# An antibody Fv against a bacterial TIR domain, swap by swap

We start with an antibody Fv, a heavy chain (HC) paired with a light chain (LC), modelled on a largely helical face of a bacterial TIR domain-containing protein. Every structure and outcome you will meet is computed, and none is measured.

Here is the target: MKVFISHSHTDTKLAKKVADTLRQAGFEVWDESQLLPGENWAKSIGNALEESDAMVVLLTPSSVHSSYVNNEVGYALGTRKYKGRLIPVIAAPSEQLDREDIPWIFNLEQFQMIHVPNLEQDEEGLKKIAQALKAVA

And here is the starting design: VH: EVQLVESGGGLVQPGGSLRLSCAASGFTISSYNMHWVRQAPGKGLEWVAEFERGGHGTYYADSVKGRFTISADTSKNTAYLQMNSLRAEDTAVYYCARHSTWLLPKSLLMAFDYWGQGTLVTVSS VL: DIQMTQSPSSLSASVGDRVTITCRASQSINLFLAWYQQKPGKAPKLLIYSASVLQSGVPSRFSGSRSGTDFTLTISSLQPEDFATYYCQQSESDPFTFGQGTKVEIK

A model of the two together, with the target as the first chain:
């Protein structure tokens, strides 16, 4: 199972920790840190979305307003191989992220949001993400 | 400006074949799920076929399964519907439609947001 | 397959009337319902998505609502240009199915 990590470009440290944890759990992972200077980034992201079959989306104050994150999530919602394999992760303290900014689609029963407000320091939270992906693998 | 233009409709005998084209402009079809929806004279809308983005799959209504084939040529930004073993009940206007899934700040667009003008297929002796 | 049952099949109303059209899904479709307007000889046009959100450029006299598996399209003050057939359509699961349509005629 190849996992796409959708995140704001300002959350690269969080995304790297998630990616490392998922790779240690045996998943193939794509995230934007794999983009090279001079590369056509739109094409590379498009190819990664086509090749992946699961998504972890990191919901933070910056990502909930990111058009790139919104477009990537839209791709997964409209593609059958991602069905049941889109894992939303609240990766910020509740005082930093308004409930109104979280996309309402993730309040539906088919989505189980993982709350990891201190993701960089929460080893058990990182394991919950990997466990959620294993359960839908 | 997003546009979809169907072509290839016409009069065909029962058992015949016809190929419809849907030329897209203003967007890249490989980024969207492309569909055919038909409407028999005086009747409602009936979904026919889907080409899932990225080439991940093709899907068909039971009424056309095994007879129709949807495809896309990304280099021409064009979707196609190959219709074989045509029957009188296939007589309809055939619309090409783009199905969009867009996460917006406070909502989710999940609908056929753009349609072509349609092309008439008549299956008659 | 999810069946979408529209009512009424047709209705006649005067300019300025409030018009309601209902659509019932045979099972839960959450908020994944769209409404389309089709004028004679024309392609369908998206009016409402996610049960209640107006597409860009659609007049505010159009609105949509949901109660469970029952969905309603409302035109608050019917205009002459609203003479058309209206379709609901679910996007929850394949195949994406349409209601049979409601023809709105202006008296």
């Amino acid at each position: 199972m190849k996992v796409f990590i959708s995140h704001s470009h300002t959350d690269t440290k969080l995304a790297k920790k998630v990616a490392d944890t998922l790779r240690q759990a045996g998943f193939e992972v794509w995230d934007e840190s794999q983009l090279l200077p001079g590369e056509n980034w739109a094409k590379s992201i498009g190819n990664a979305l086509e090749e992946s079959d699961a998504m972890v989306v990191l919901l933070t104050p910056s990502s909930v307003h990111s058009s790139y994150v919104n477009n990537e999530v839209g791709y997964a919602l409209g593609t059958r191989k991602y069905k049941g394999r889109l894992i939303p992760v609240i990766a910020a303290p509740s005082e930093q992220l308004d409930r109104e900014d979280i996309p309402w689609i993730f309040n539906l029963e088919q989505f189980q949001m993982i709350h990891v407000p201190n993701l960089e320091q929460d080893e058990e939270g990182l394991k919950k993400i990997a466990q959620a992906l294993k359960a839908v693998a | 400006e997003v546009q979809l233009v169907e072509s290839g409709g016409g009069l065909v005998q029962p058992g015949g074949s016809l190929r419809l084209s849907c030329a897209a402009s203003g967007f890249t079809i490989s980024s969207y799920n492309m569909h055919w929806v038909r409407q028999a004279p005086g009747k409602g809308l009936e979904w026919v076929a889907e080409f899932e983005r990225g080439g991940h799959g093709t899907y068909y209504a039971d009424s056309v399964k095994g007879r129709f084939t949807i495809s896309a040529d990304t280099s021409k930004n064009t979707a196609y519907l190959q219709m074989n073993s045509l029957r009188a009940e296939d007589t309809a206007v055939y619309y090409c439609a783009r199905h969009s899934t867009w996460l917006l700040p406070k909502s989710l667009l999940m609908a056929f947001d753009y349609w072509g003008q349609g092309t008439l297929v008549t299956v008659s002796s | 397959d999810i069946q979408m049952t529209q009512s009424p099949s047709s209705l006649s109303a005067s300019v300025g009337d409030r018009v309601t059209i209902t659509c019932r899904a045979s099972q839960s479709i959450n908020l994944f319902l769209a409404w389309y307007q089709q004028k004679p000889g024309k392609a369908p046009k998206l009016l409402i998505y996610s049960a209640s959100v107006l597409q860009s450029g659609v007049p505010s006299r159009f609105s949509g609502s949901r109660s469970g598996t029952d969905f309603t399209l409302t035109i608050s003050s019917l205009q002459p240009e609203d003479f058309a057939t209206y379709y609901c359509q679910q996007s929850e699961s394949d195949p994406f199915t349409f209601g049979q349509g409601t023809k709105v005629e202006i008296k």

Numbering runs sequentially along each chain, with no antibody scheme applied.

Let's see how it sits. On the polar side, target R80 forms salt bridges with HC E50, HC E52 and LC D94, and rests against HC Y59. Nearby, HC N33 hydrogen-bonds to the backbone of target G78, while HC R53 and HC H56 meet target Y75.

The other side is greasier. From CDR-H3, HC T101, L103 and L108 spread over the target helix running through N70 to G78 and the stretch from target P103 to I105. LC N30, L31 and F32 cover target W104, I105 and L108 between them.

Each trial is compared with the running best, which for now is this design.

## Trial 1: HC G54Q + LC L31Y

HC G54Q + LC L31Y scores below the starting design. The glycine, in CDR-H2, only grazes target E50 and Y75, and glutamine settles against both. In CDR-L1, tyrosine keeps the leucine's contact with target W104 and adds target L108.

So we have more contact and a poorer result. Perhaps the loop needs glycine's freedom, or the tyrosine fits awkwardly, but the contacts don't explain it. We keep neither swap.

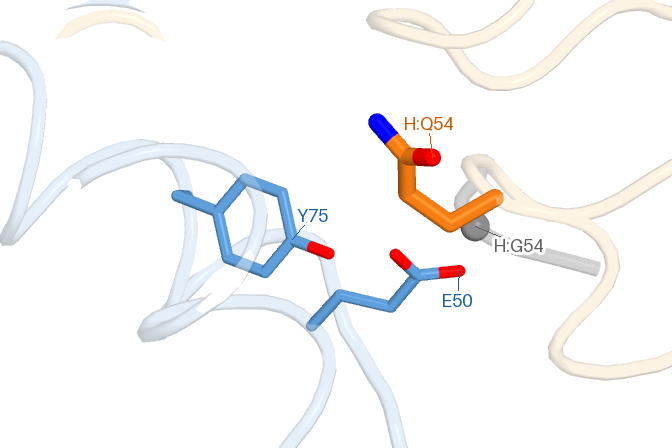
HC G54Q beside target E50 and Y75, with the old side chain in gray, the new one in orange and target residues in blue. Throughout, dashed lines are the polar contacts of just the one model drawn; the text follows the consensus of the predictions, so the two can differ.

## Trial 2: HC R53I + HC K106F

With HC R53I + HC K106F, predicted binding is greatly reduced. Before the swaps, the CDR-H2 arginine lies against target Y75 and G78, and the CDR-H3 lysine brushes target E100 and W104. Afterwards, the calculation cannot place the antibody reliably.

Two long, positively charged side chains have become hydrophobic at once. Either could matter, and we can't divide the blame. The starting design stays.

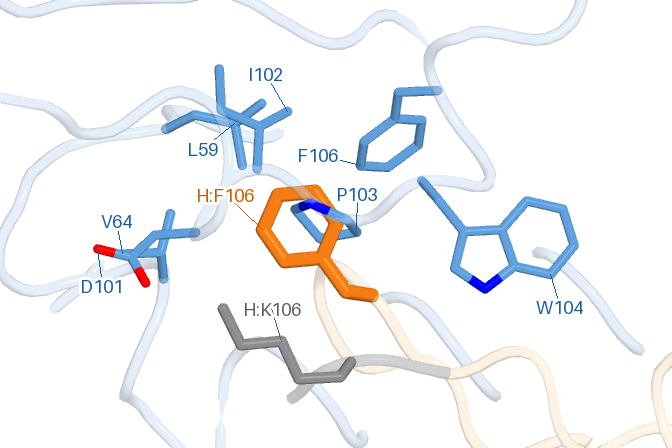
HC K106F, laid onto the earlier design's pose, among target residues including D101, I102, P103 and W104.

## Trial 3: HC P105G

HC P105G is favored by the calculation. The proline has no lasting contact with the target, and glycine only just reaches target P103. But look next door: HC K106 now lies against target D101 and makes a backbone-to-backbone hydrogen bond with target W104.

Proline restricts the backbone and glycine frees it, so a reasonable inference is that CDR-H3 can now settle closer to the target. This becomes the running best.

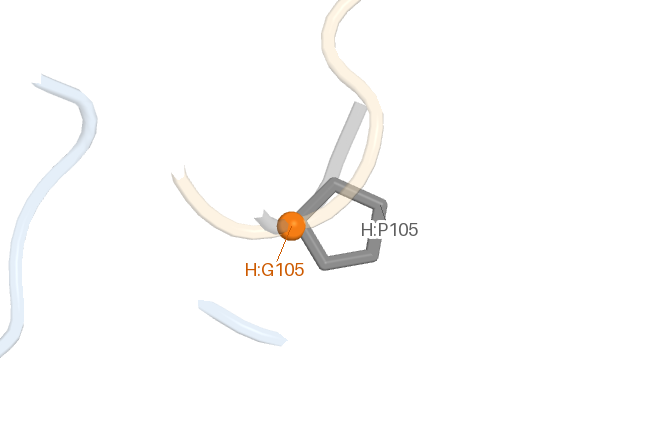
HC P105G, with no target residue near enough to be drawn.

## Trial 4: HC H99Y + LC V53T

The predicted effect of HC H99Y + LC V53T is positive. Neither position, one in CDR-H3 and one in CDR-L2, touches the target consistently before or after. The differences appear elsewhere. HC T101 gains a hydrogen bond to the backbone of target G74 and loses contact with target L77, while LC S50 comes to rest on target W104.

The benefit looks indirect, perhaps through how the loops are supported, and we can't assign it to either swap. Both go forward.

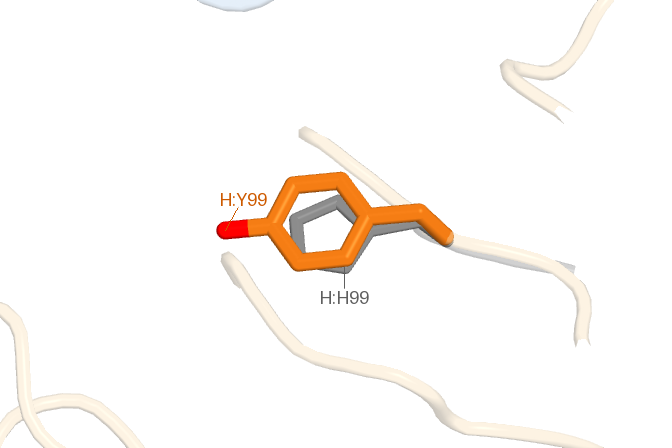
HC H99Y, with no target residue within drawing range.

## Trial 5: HC N33L + HC L103F

HC N33L + HC L103F scores far below the running best. The asparagine, in CDR-H1, hydrogen-bonds to the backbone of target G78, and the CDR-H3 leucine nestles against target N70, V73 and P103. The variant has no dependable pose.

A leucine side chain cannot make that hydrogen bond, and phenylalanine may be too bulky for its spot. Either could account for the loss, and we drop both.

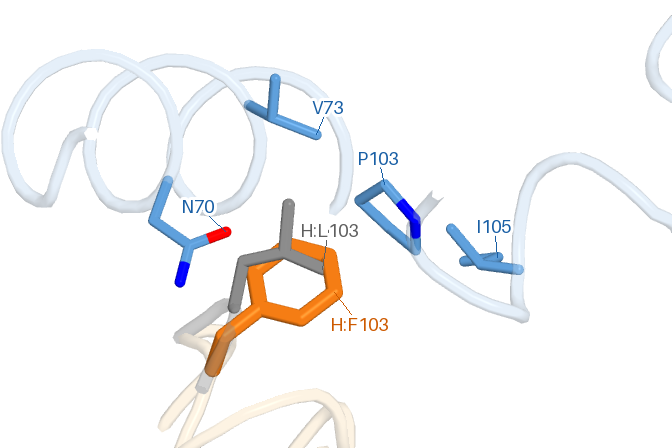
HC L103F near target N70, V73, P103 and I105.

## Trial 6: HC E52D + HC L103N

HC E52D + HC L103N is strongly disfavored by the calculation. The CDR-H2 glutamate lies against target T79 and R80, holding R80 by both a salt bridge and a hydrogen bond to its backbone. HC L103 sits on its patch around target V73. After the swaps, the placement is too uncertain to read contacts from.

Aspartate keeps the charge but is one carbon shorter, while asparagine puts a polar group on a mostly nonpolar surface. Both are plausible causes, and the running best stands.

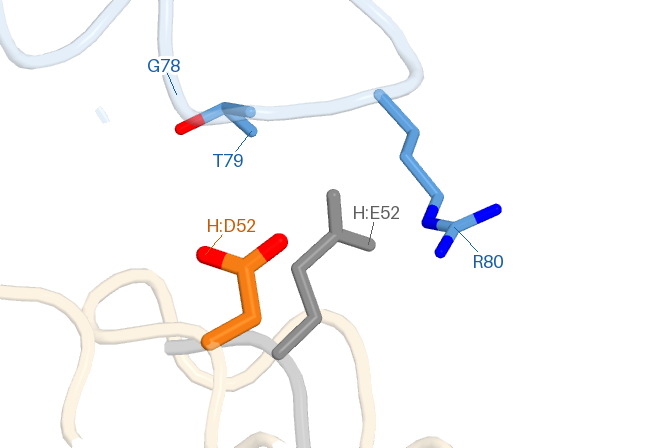
HC E52D beside target G78, T79 and R80.

## Trial 7: LC F32Y

Predicted binding is reduced by LC F32Y. In the running best, this CDR-L1 phenylalanine touches target W104, I105 and L108. Tyrosine keeps only I105 and adds a hydrogen bond to target Q110.

The hydroxyl finds a partner, then, but may pull the ring out of position or be costly to bury on this hydrophobic patch. We keep phenylalanine.

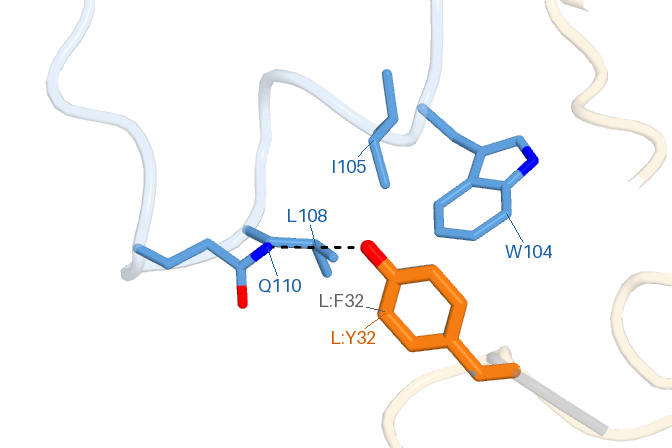
LC F32Y with target W104, I105, L108 and Q110.

## Trial 8: HC R53F + HC S107T

For HC R53F + HC S107T, the predicted effect is negative. The arginine by now hydrogen-bonds to the backbone of target G74 and leans on target Y75, whereas phenylalanine holds no consistent contact. HC H56 gains a hydrogen bond to target E50, but loses its bond to target Y75 and its contacts with target T79 and K81.

At HC 107, in CDR-H3, serine and threonine both just skim target W104. That makes the arginine's removal the likelier cause, though this pair can't prove it. Neither swap is kept.

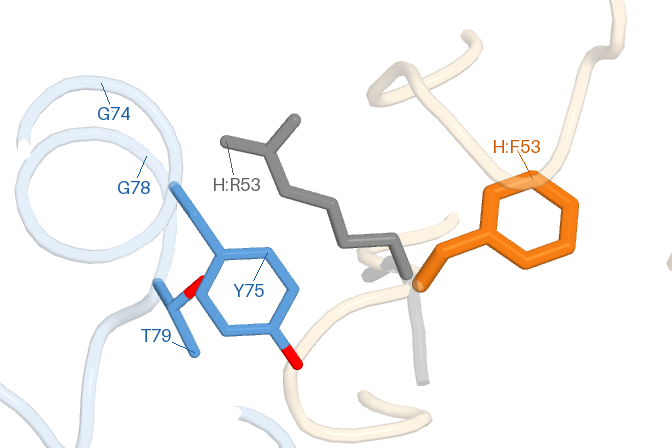
HC R53F near target G74, Y75, G78 and T79.

## Trial 9: HC N33H

HC N33H, on its own, scores far below the running best. Histidine still makes the hydrogen bond to the backbone of target G78. Its neighbors suffer, though: HC E52 and HC H56 both lose target T79, and HC H56 loses its hydrogen bond to target Y75.

I infer that size matters here as well as polarity, with the larger ring nudging CDR-H2 out of place. Asparagine stays.

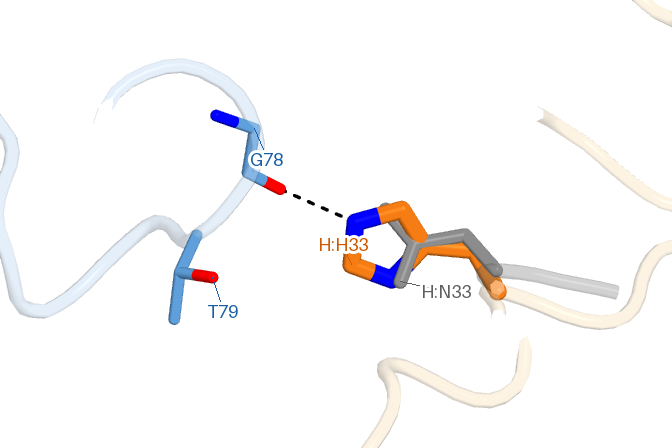
HC N33H next to target G78 and T79.

## Trial 10: HC K106R

HC K106R leaves predicted binding essentially unchanged. Like lysine, arginine lies against target E100, hydrogen-bonds to its backbone, and keeps the main-chain bond with target W104. Only the contact with target D101 goes.

Either long, positive side chain seems to suit this acidic stretch. With nothing gained, we keep lysine.

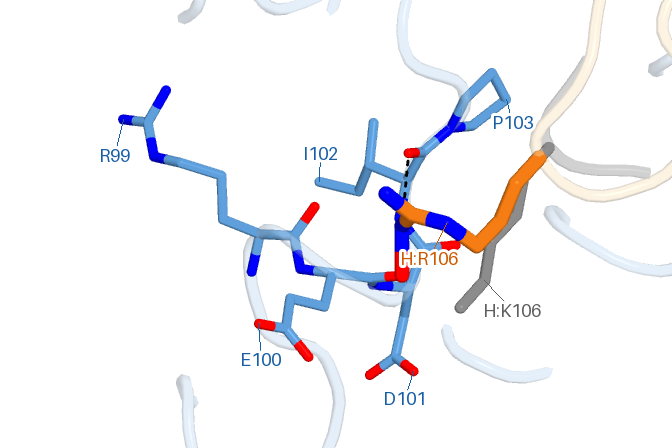
HC K106R alongside the target stretch from R99 to P103.

## Trial 11: HC T101V + HC S107D

Predicted binding is improved by HC T101V + HC S107D. Threonine hydrogen-bonds to the backbone of target G74 and touches target G78. Valine gives up that bond and fits against target G74, L77 and G78. At HC 107, aspartate skims target W104 just as serine does.

Glycines leave a flat opening on a helix, and a small nonpolar side chain may suit it well. Still, the aspartate's charge could contribute, so the credit belongs to the pair. Both join the running best.

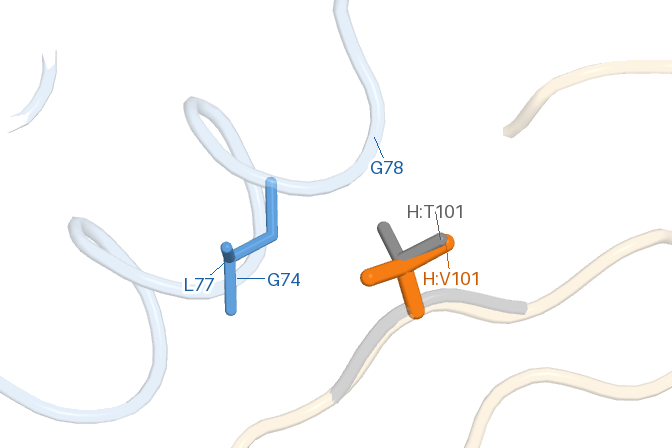
HC T101V against target G74, L77 and G78.

## Trial 12: HC E50D + LC F32L

With HC E50D + LC F32L, the predicted effect is about neutral. In CDR-H2, aspartate preserves the glutamate's salt bridge with target R80. On the LC, leucine keeps target W104 but lets go of target I105 and L108.

Unless the swaps offset each other, both positions have some tolerance. Notice that leucine sheds contacts, as tyrosine did, so hydrophobic character may matter more at LC 32 than full coverage. The running best is retained.

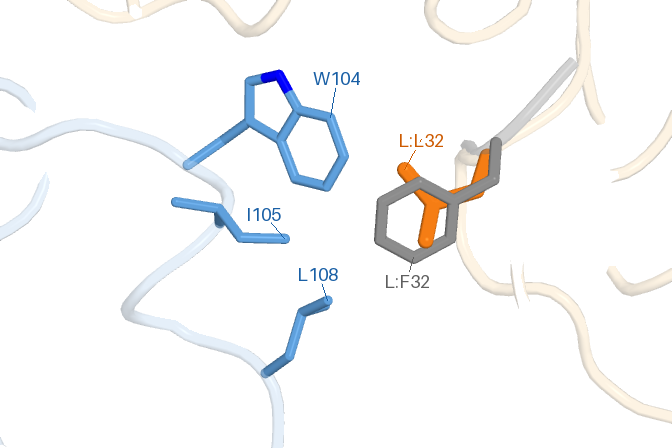
LC F32L facing target W104, I105 and L108.

## Trial 13: HC E50I + HC L103S

The calculation heavily disfavors HC E50I + HC L103S. The glutamate had its salt bridge with target R80, and the leucine covered target N70, V73 and P103. Now no trustworthy pose emerges.

Isoleucine cannot pair with the arginine's charge, and serine is probably too small and polar to fill the leucine's place. We can't separate the two, and we keep neither.

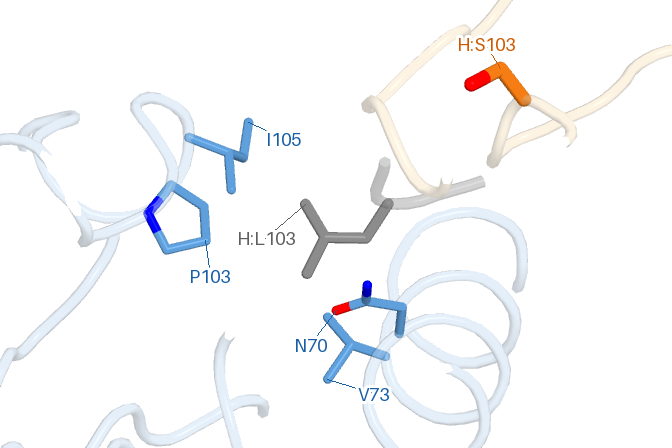
HC L103S, superimposed on the earlier design's pose, with target N70, V73, P103 and I105.

## Trial 14: HC E52L

The predicted effect of HC E52L is strongly negative. We go from a glutamate that touches target T79 and grips both the side chain and backbone of target R80 to a complex that cannot be modelled with confidence.

This swap stands alone, so we can pin the loss on it. Leucine lacks the carboxylate, and the earlier pair containing aspartate hints that reach may matter too. Glutamate stays.

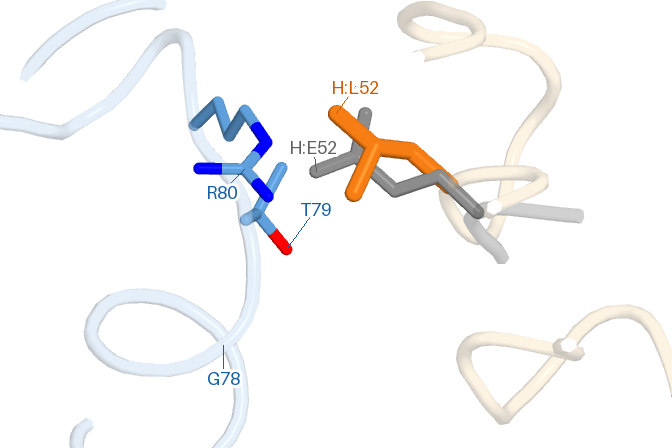
HC E52L by target G78, T79 and R80.

## The final design and what the target asks for

The overall best comes from trial 11 and carries HC H99Y + HC T101V + HC P105G + HC S107D + LC V53T. It scores far above the start, and its modelled interface is confident.

Its sequences are: VH: EVQLVESGGGLVQPGGSLRLSCAASGFTISSYNMHWVRQAPGKGLEWVAEFERGGHGTYYADSVKGRFTISADTSKNTAYLQMNSLRAEDTAVYYCARYSVWLLGKDLLMAFDYWGQGTLVTVSS VL: DIQMTQSPSSLSASVGDRVTITCRASQSINLFLAWYQQKPGKAPKLLIYSASTLQSGVPSRFSGSRSGTDFTLTISSLQPEDFATYYCQQSESDPFTFGQGTKVEIK

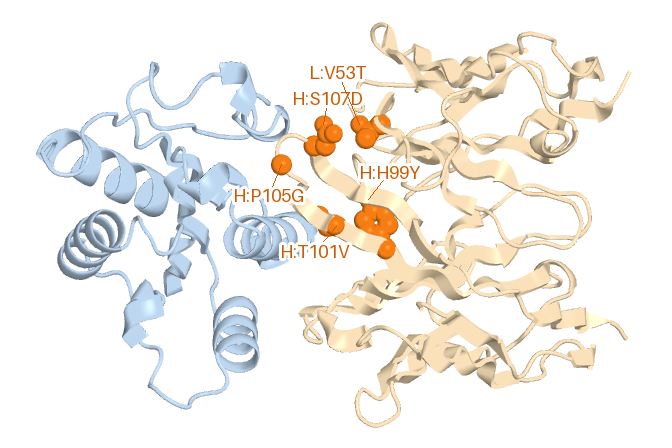
The whole final complex, with the target in pale blue, the binder in pale orange and side chains that differ from the start as orange spheres.

So what do the predictions favor? First, acids around target R80: glutamate at HC 52, glutamate or probably aspartate at HC 50, and the untested LC D94. Beside them, they favor a compact asparagine at HC 33 for the backbone of target G78, and arginine at HC 53 for target G74 and Y75, although that arginine was only ever swapped in pairs.

Second, they favor a nonpolar cover for the target helix and the W104 patch. HC V101, HC L103, HC L108 and LC F32 supply it, with leucine apparently tolerated at LC 32. Every variant replacing HC L103 scores far lower, but each also alters a polar contact residue.

Third, they favor glycine at HC 105, followed by lysine or arginine facing target E100. HC Y99, HC D107 and LC T53 are worth retaining, though their individual roles are unresolved.

The predictions argue against stripping the acid from HC 52, enlarging HC 33, or adding a hydroxyl at LC 32. And they warn us that an extra contact does not always improve predicted binding, so check what each swap does to its neighbors.